# Editing a minibinder against a PLAT domain-containing protein

Target sequence, from a PLAT domain-containing protein of Agrocybe pediades: MNKRALSSTTFPKNTITLGLTIRYPANDSDPDNYHWLIWIVSEDGVNGTCAHATNQTGAFQFEKKVESAGTSRNNLSALIQIGSLGKYSVDDVVPILEKIPMESPAGSEDENIKFSCRIWIREAARVLNKAGIITCSDVNALEKECEGYADANREATELGKGKPLFVVSKFSE

Starting minibinder, 67 residues: MKVKKTSNPQDFANEIRLVFWENPDKPIEEIKEFLKEAALEYFKDEKDRKFLFNIIDYRADLVERAR

Predicted complex (target, then binder):
């Protein structure tokens, strides 16, 4: 039973957000505290298109699916708005994200870092910024901001208490 | 008590939370023992077992402080 998912929650419609769900670091080569995903909140403020790099079935692959935004995942600690769709649609954004290779981006500061959903999200922010869909010049600041919010709500999330924290980023619009 | 069988240690680590959540009235040591036995049954890799035992202990401590 997903106890958080039983609570009805709405979010600002037509927004592009980052979601951080709880992970447990396993070793030096699997060190991340969070799984990162993009969540594009639909017009109804309830459903969203979730897009992320996932290795749940083996090798990393792009996954897109429509879910209830923020309520379908009982381990979601924070949802951070990084932009609005504006004149764009989900169908404009998703193909851009899907083209991102499942590898650390060559020529970036992440080139020599082991690929993960976090590295994918960093490249997603760069690609969306280059496309003009969001304005984010400092992915390191964005990442640190998101982790800070997720960290602040982590214990409550781990205990199944409260709701995901929703905030608007200071480093992306 | 019941825990979903999985071959992925991260998926099992997430299920640990749900087992504690679904059994608020059971003694914590009973839940720990159940989960450790399940981890040994579902996972044969010693690194996975050690990782999961650490998570079970961490979660038990967290829940104990919250009860």

The site brings together a target loop running from Arg23 to Ala26, loop residues Gln56, Asn74 and Asn75, and a helix bearing Glu155, Glu158 and Leu159. The binder meets it with helices 1 and 3. All structures and effects on binding described here are computed, not measured.

Each step applies one or more edits to the parent sequence, meaning the best design so far, and is compared with it. Edits are always to the binder.

## Around target Glu158 and Tyr24

Step 1 combines Leu18Gln in helix 1 with Tyr58His and Leu62Tyr in helix 3, and comes out behind in the prediction. Gln18 makes a hydrogen bond to target Asn74, which leucine only grazes. However, His58 gives up the tyrosine's contacts with target Tyr24 and Glu158, including the hydrogen bond to the glutamate. Tyr62 keeps target Leu159 but loses Glu155 and Glu158, and binder Arg59 loses its hydrogen bond to target Tyr24. The losses along helix 3 may outweigh the gain, though no single edit can be blamed.

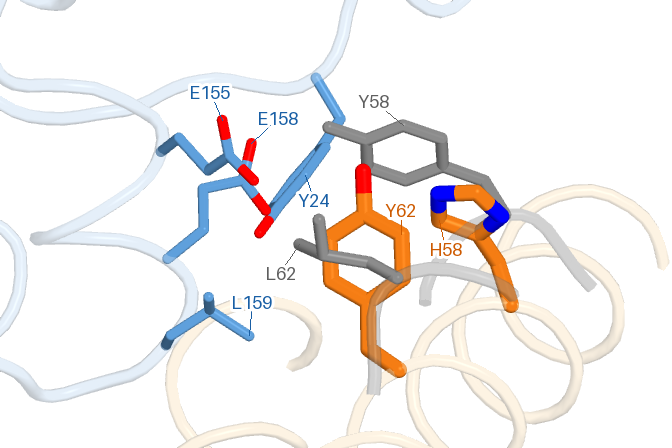
Leu62Tyr and Tyr58His, with old side chains in gray, new ones in orange, and target Tyr24, Glu155, Glu158 and Leu159 in blue. Only one of the repeated predictions is pictured each time, with dashes for its possible hydrogen bonds; some don't hold up in repeat predictions, and the text doesn't count them.

In step 2, Ala13Trp also falls behind the parent sequence. The alanine's methyl group rests against target Tyr24, whereas the model cannot place the tryptophan variant with confidence. A likely reading is that helix 1 lies too close to the target here to admit an indole ring.

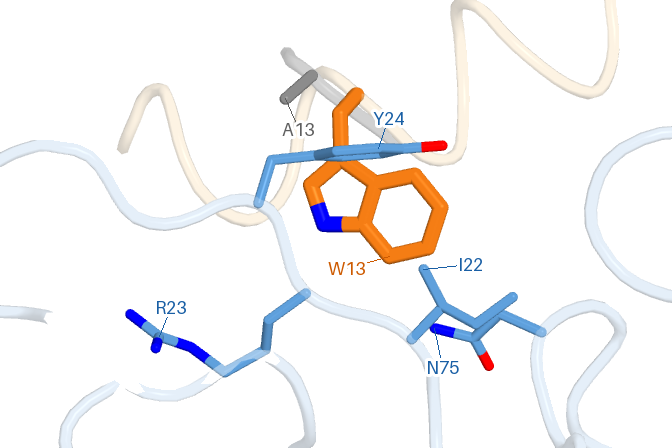
Ala13Trp beside target Ile22, Arg23, Tyr24 and Asn75.

Step 3, Gln10Phe, comes out far behind in the prediction. Gln10, a helical turn from Ala13, lies against target Arg23 and hydrogen bonds to the backbone of Tyr24. Phenylalanine has no polar group to make that bond, and its placement is uncertain.

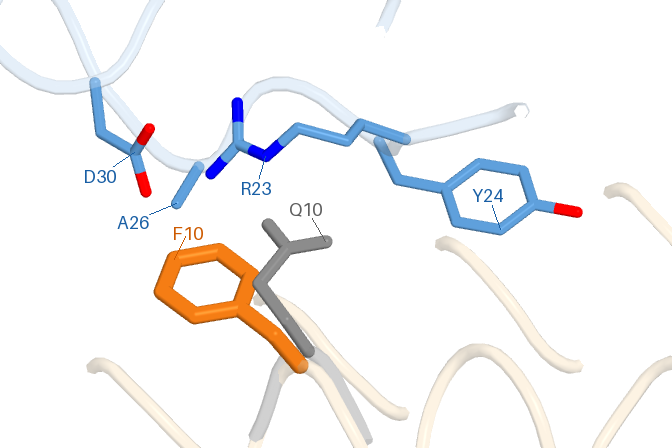
Gln10Phe, with the variant overlaid on the earlier design's pose, near target Arg23, Tyr24, Ala26 and Asp30.

Gln10Trp, in step 4, lands behind as well. Again, the glutamine's defined contacts give way to an unreliable pose. Tryptophan can donate a hydrogen bond, but its large, rigid ring probably cannot approach the target backbone as a slender amide does.

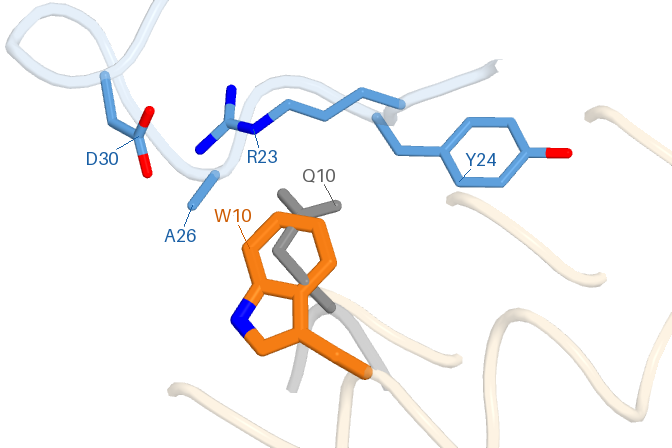
Gln10Trp near target Arg23, Tyr24, Ala26 and Asp30.

Step 5 makes Ala13Phe, and the prediction puts it behind. Phenylalanine could in principle stack with target Tyr24, yet no dependable arrangement replaces the alanine's contact. Both aromatic edits at this position suggest a shortage of room. The starting design is still the parent sequence.

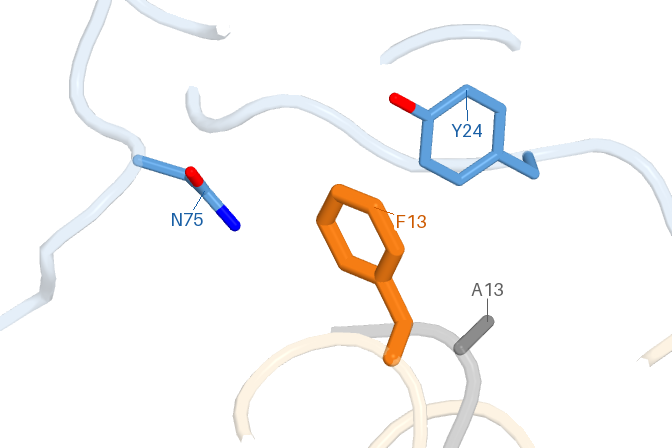
Ala13Phe with target Tyr24 and Asn75.

## Helix 3 and its surroundings

Step 6 introduces Arg59Ile, which comes out far ahead in the prediction. Arg59 looks well connected: it hydrogen bonds to target Tyr24 and to the backbone of Glu158, and it lies against that glutamate and forms a salt bridge with it. Ile59 simply sits against Tyr24. Elsewhere, binder Trp21 gains packing and a backbone hydrogen bond with target Glu158, binder Gln10 gains contact with target Tyr24, and binder Arg17 stops leaning on target Asn74.

Burying a charged group means stripping away its water, and the arginine's bonds may not repay that cost. A compact hydrophobic side chain avoids the penalty and may let its neighbors settle closer. Arg59Ile is carried forward.

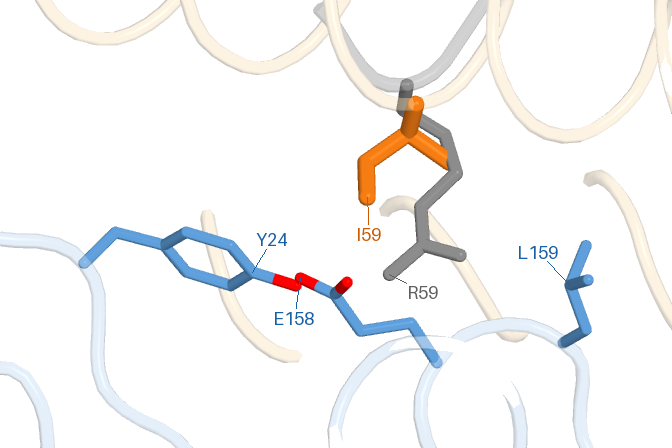
Arg59Ile among target Tyr24, Glu158 and Leu159.

Lys44Glu, Phe51Leu and Asp61Lys arrive together in step 7 and move the design ahead. Position 44, in a loop, and position 61, in helix 3, have no lasting contact with the target before or after. Phe51 spans target Tyr24, Pro25 and Ala26, while the smaller Leu51 meets only Ala26. Binder Asn14 takes over from Arg17 in packing against target Asn75, and binder Gln10 loses its recent packing against target Tyr24. This step alone cannot divide the credit, and all three edits enter the parent sequence.

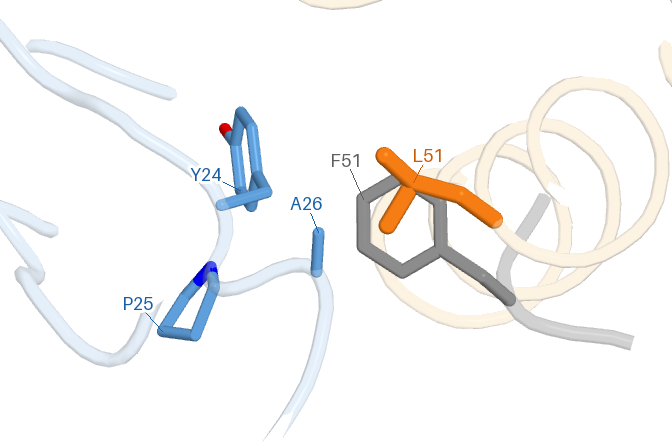
Phe51Leu alongside target Tyr24, Pro25 and Ala26.

With Glu64Ala, step 8 comes out about level in the prediction. Neither side chain at this helix 3 position engages the target, which fits the lack of an effect from removing the charge. The parent sequence keeps Glu64.

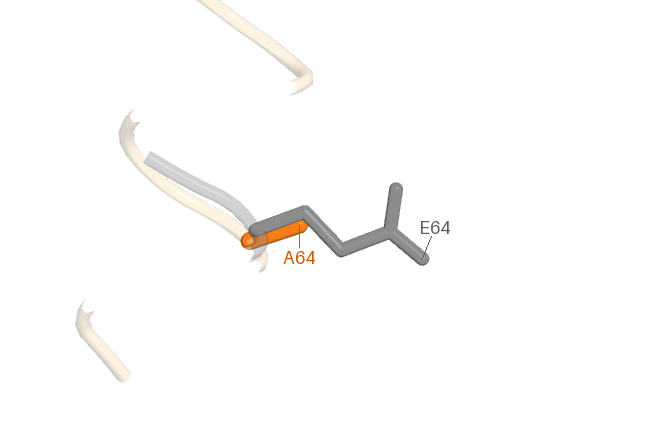
Glu64Ala, with no target residue near enough to be drawn.

## The two ends of helix 1

Step 9, Gln10Met, falls far behind in the prediction. Methionine is close to glutamine in size and flexibility, but it only brushes target Arg23 and Tyr24, and the hydrogen bond to the Tyr24 backbone is gone. Bulk could explain the aromatic results at position 10, but hardly this one. The explanation that fits all three replacements is that the target loop favors the glutamine's amide.

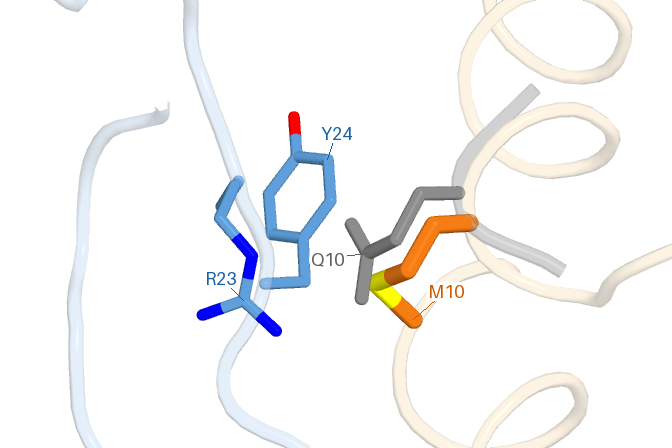
Gln10Met next to target Arg23 and Tyr24.

The prediction places step 10, Glu22Gln, ahead. Although Glu22 hydrogen bonds to the backbone of target Met1 in the starting design, it has no persistent partner on the target in the current parent sequence, and neither does Gln22. The edit removes a negative charge while preserving shape, but the contacts do not explain the gain. Gln22 is carried forward.

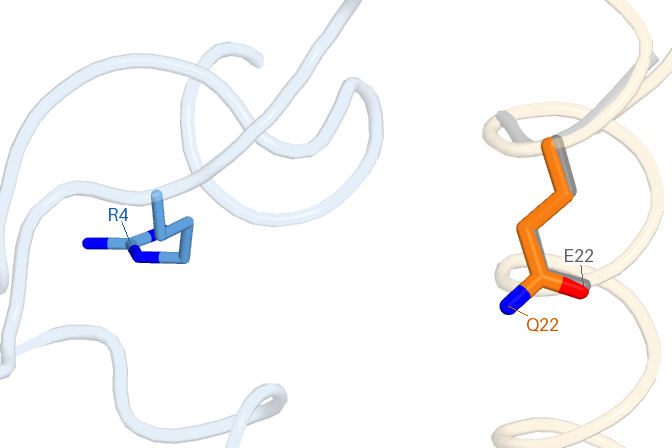
Glu22Gln with target Arg4.

## Helix 3 beside the target's Tyr24 loop

Step 11, Leu51Phe, restores the original residue and comes out far behind in the prediction. Phenylalanine again covers target Tyr24, Pro25 and Ala26, where leucine reaches only Ala26. Touching more of the target is therefore no guarantee of a better result: the ring may crowd the loop or hold helix 3 in a less favorable position. This reversal isolates one edit from step 7 and supports Phe51Leu as a contributor to that gain. Leu51 stays.

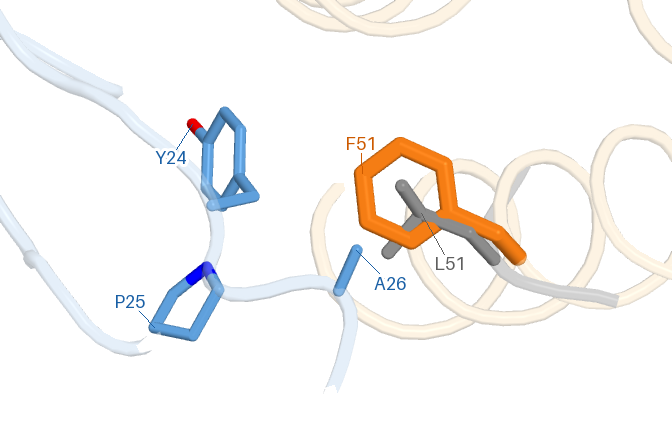
Leu51Phe against target Tyr24, Pro25 and Ala26.

Ile59Val leaves step 12 roughly even with the parent sequence. By now Ile59 contacts both target Tyr24 and Glu158, while valine, one carbon smaller, just skims Tyr24. Since losing that packing costs little, the gain in step 6 may owe more to removing arginine than to the exact fit of isoleucine. Ile59 is retained.

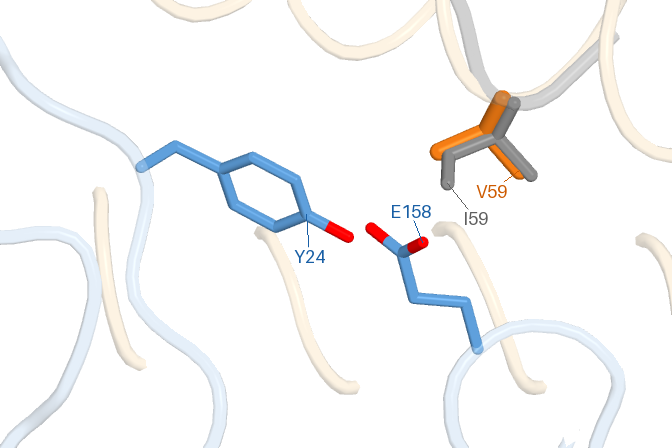
Ile59Val near target Tyr24 and Glu158.

## The middle of helix 1, and helix 2

In step 13, Asn14Ala comes out behind in the prediction. Binder Asn14 rests against target Asn75 and hydrogen bonds to it, a natural pairing because each amide can both donate and accept. Alanine loses these interactions and makes only a glancing contact with target Asn74, which suggests that the polar pairing is useful.

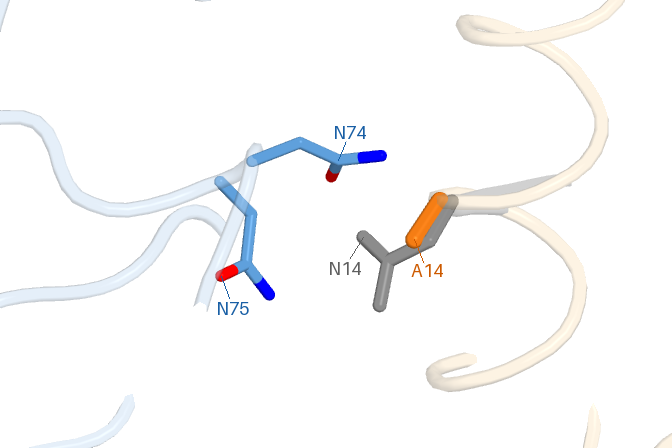
Asn14Ala beside target Asn74 and Asn75.

Step 14 makes Arg17Asn, and the design drops far behind. In the parent sequence, Arg17 hydrogen bonds to target Tyr24 and lies along Glu158. Asn17 keeps contact with Glu158 and trades the Tyr24 bond for bonds to target Asn75 and the backbone of Thr157 and Glu158. Its neighbors lose out, however: binder Trp21 gives up its packing and backbone hydrogen bond with target Glu158, and binder Ile59 parts from target Tyr24. The shorter side chain may make its new bonds only by shifting the surrounding interface.

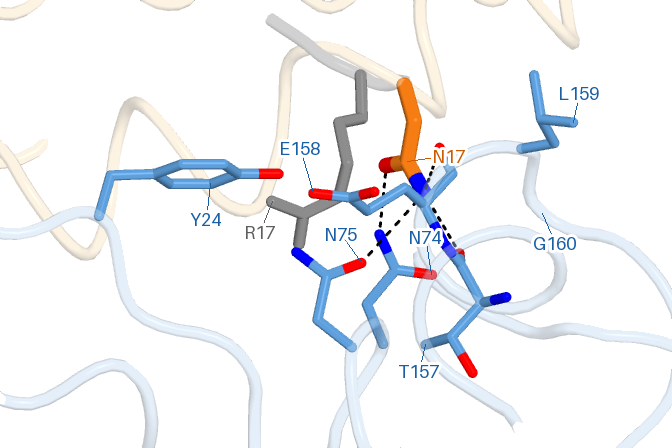
Arg17Asn among target Tyr24, Asn74, Asn75 and Thr157 through Gly160.

Step 15, Glu33Lys, is essentially a tie in the prediction. This charge reversal lies on helix 2, and neither residue holds a contact with the target. The edit is not carried forward.

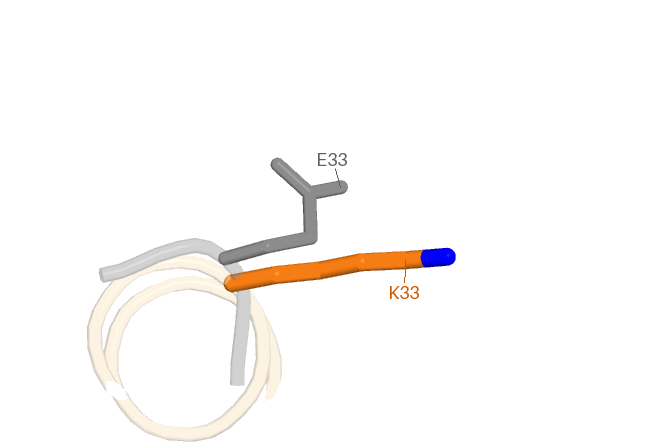
Glu33Lys, with no target residue within drawing range.

## Across the site, from target Asn74 to Leu159

Step 16 joins Leu18Asp, Leu51Thr and Ile59His, and the combination comes out far behind in the prediction. Asp18 turns a faint contact with target Asn74 into a hydrogen bond, and Thr51 still meets target Ala26. His59 keeps contact with target Tyr24 and adds a hydrogen bond to it, but no longer lies against Glu158. Meanwhile, binder Arg17 abandons its bond to target Tyr24 in favor of Asn74 and Asn75, and binder Asn14 loses its hold on target Asn75.

All three edits replace hydrophobic side chains with polar ones, so the cost of shedding water may add to that of the rearrangement. Their separate effects cannot be told apart.

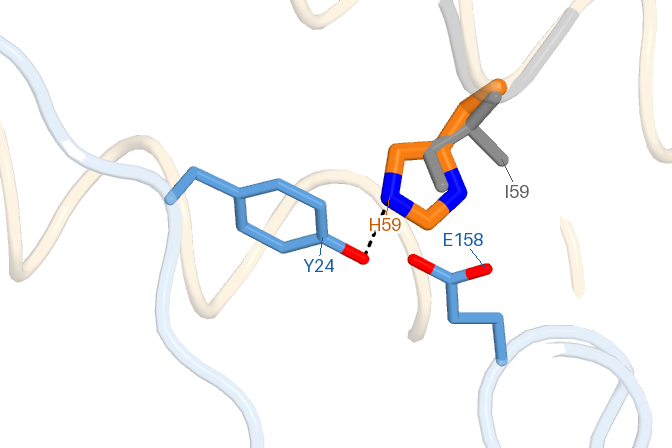
Ile59His with target Tyr24 and Glu158.

Ile55Met, Tyr58Phe and Ala66Leu, all in helix 3, put step 17 far behind the parent sequence. Met55 preserves the contact with target Tyr24, as Leu66 does with target Leu159. Phe58 stays against Tyr24 but, lacking the hydroxyl, loses both the hydrogen bond and the packing with target Glu158. That glutamate also loses its packing with binder Trp21, while gaining a salt bridge to binder Arg17, and binder Gln10 picks up packing against target Tyr24. The missing hydroxyl is a plausible cause, but the changed shapes at positions 55 and 66 could matter too.

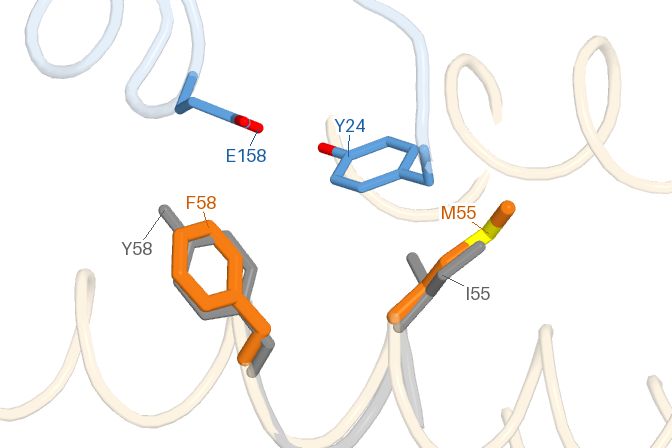
Tyr58Phe and Ile55Met near target Tyr24 and Glu158.

In step 18, Leu62Phe comes out far behind in the prediction. Phenylalanine touches the same target residues as leucine: Glu155, Glu158 and Leu159. A helical turn away, however, binder Tyr58 loses its hydrogen bond and packing with Glu158. Binder Arg17 gains a salt bridge to that glutamate and a hydrogen bond to target Asn74, apparently without making up the difference. The larger ring probably disturbs the way Tyr58 meets the target. The same pairing is lost in steps 1 and 17, although no step edits Tyr58 alone.

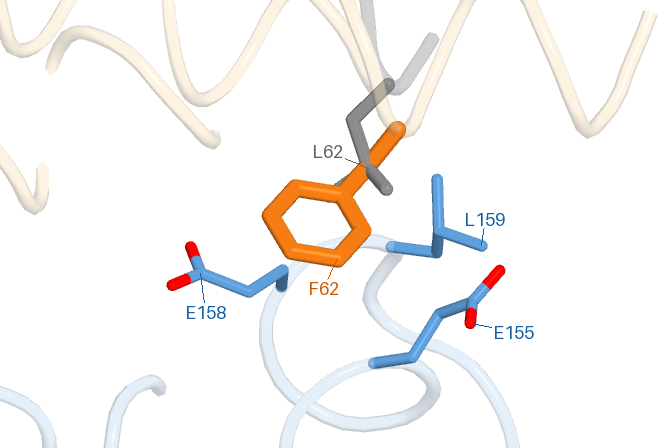
Leu62Phe against target Glu155, Glu158 and Leu159.

## The whole interface

The best design overall is the parent sequence established in step 10, carrying Glu22Gln, Lys44Glu, Phe51Leu, Arg59Ile and Asp61Lys. It comes out far ahead of the starting design in the prediction, and its interface is modelled with confidence.

Final sequence: MKVKKTSNPQDFANEIRLVFWQNPDKPIEEIKEFLKEAALEYFEDEKDRKLLFNIIDYIAKLVERAR

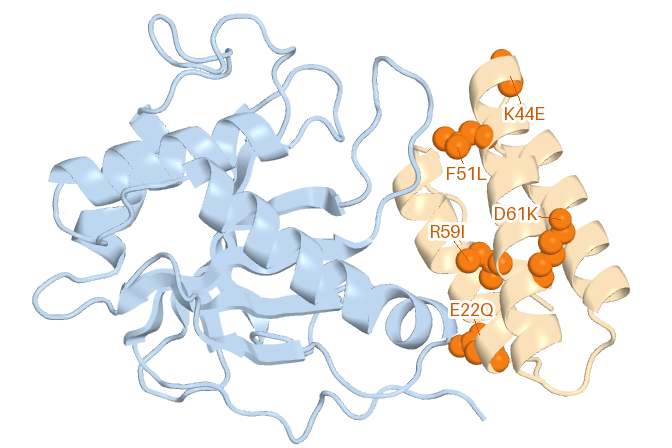
The final complex, with the target in pale blue, the binder in pale orange and the side chains that differ from the start as orange spheres.

The predictions favor a binder that surrounds target Tyr24 and Glu158, with mainly polar contacts from helix 1 and mainly hydrophobic ones from helix 3. On helix 1, they favor glutamine at position 10 for the target's Tyr24 backbone, a small alanine at 13, asparagine at 14 for target Asn75, and a long arginine at 17 reaching both Tyr24 and Glu158. Binder Asp11 bonds to target Gln56, and binder Trp21 lies across target Asn74 and Glu158 through Gly160, though neither is tested by an edit. Glutamine is preferred to glutamate at 22 for reasons the contacts do not reveal.

On helix 3, the predictions favor aliphatic side chains of moderate size: leucine at 51, isoleucine or valine at 59, and leucine at 62. Binder Tyr58 appears worth keeping for its bond to target Glu158, and binder Ile55 and Ala66 complete the surface, although all three are edited only in combinations. Charge edits at positions 33 and 64, away from the target, make little difference.

The predictions argue against aromatic rings at positions 10, 13, 51 and 62, against losing the amide at 10 or 14, against shortening Arg17 to asparagine, and against arginine at 59. At this site, they favor preserving the fit of neighboring side chains over adding a hydrogen bond or a larger ring that disturbs it.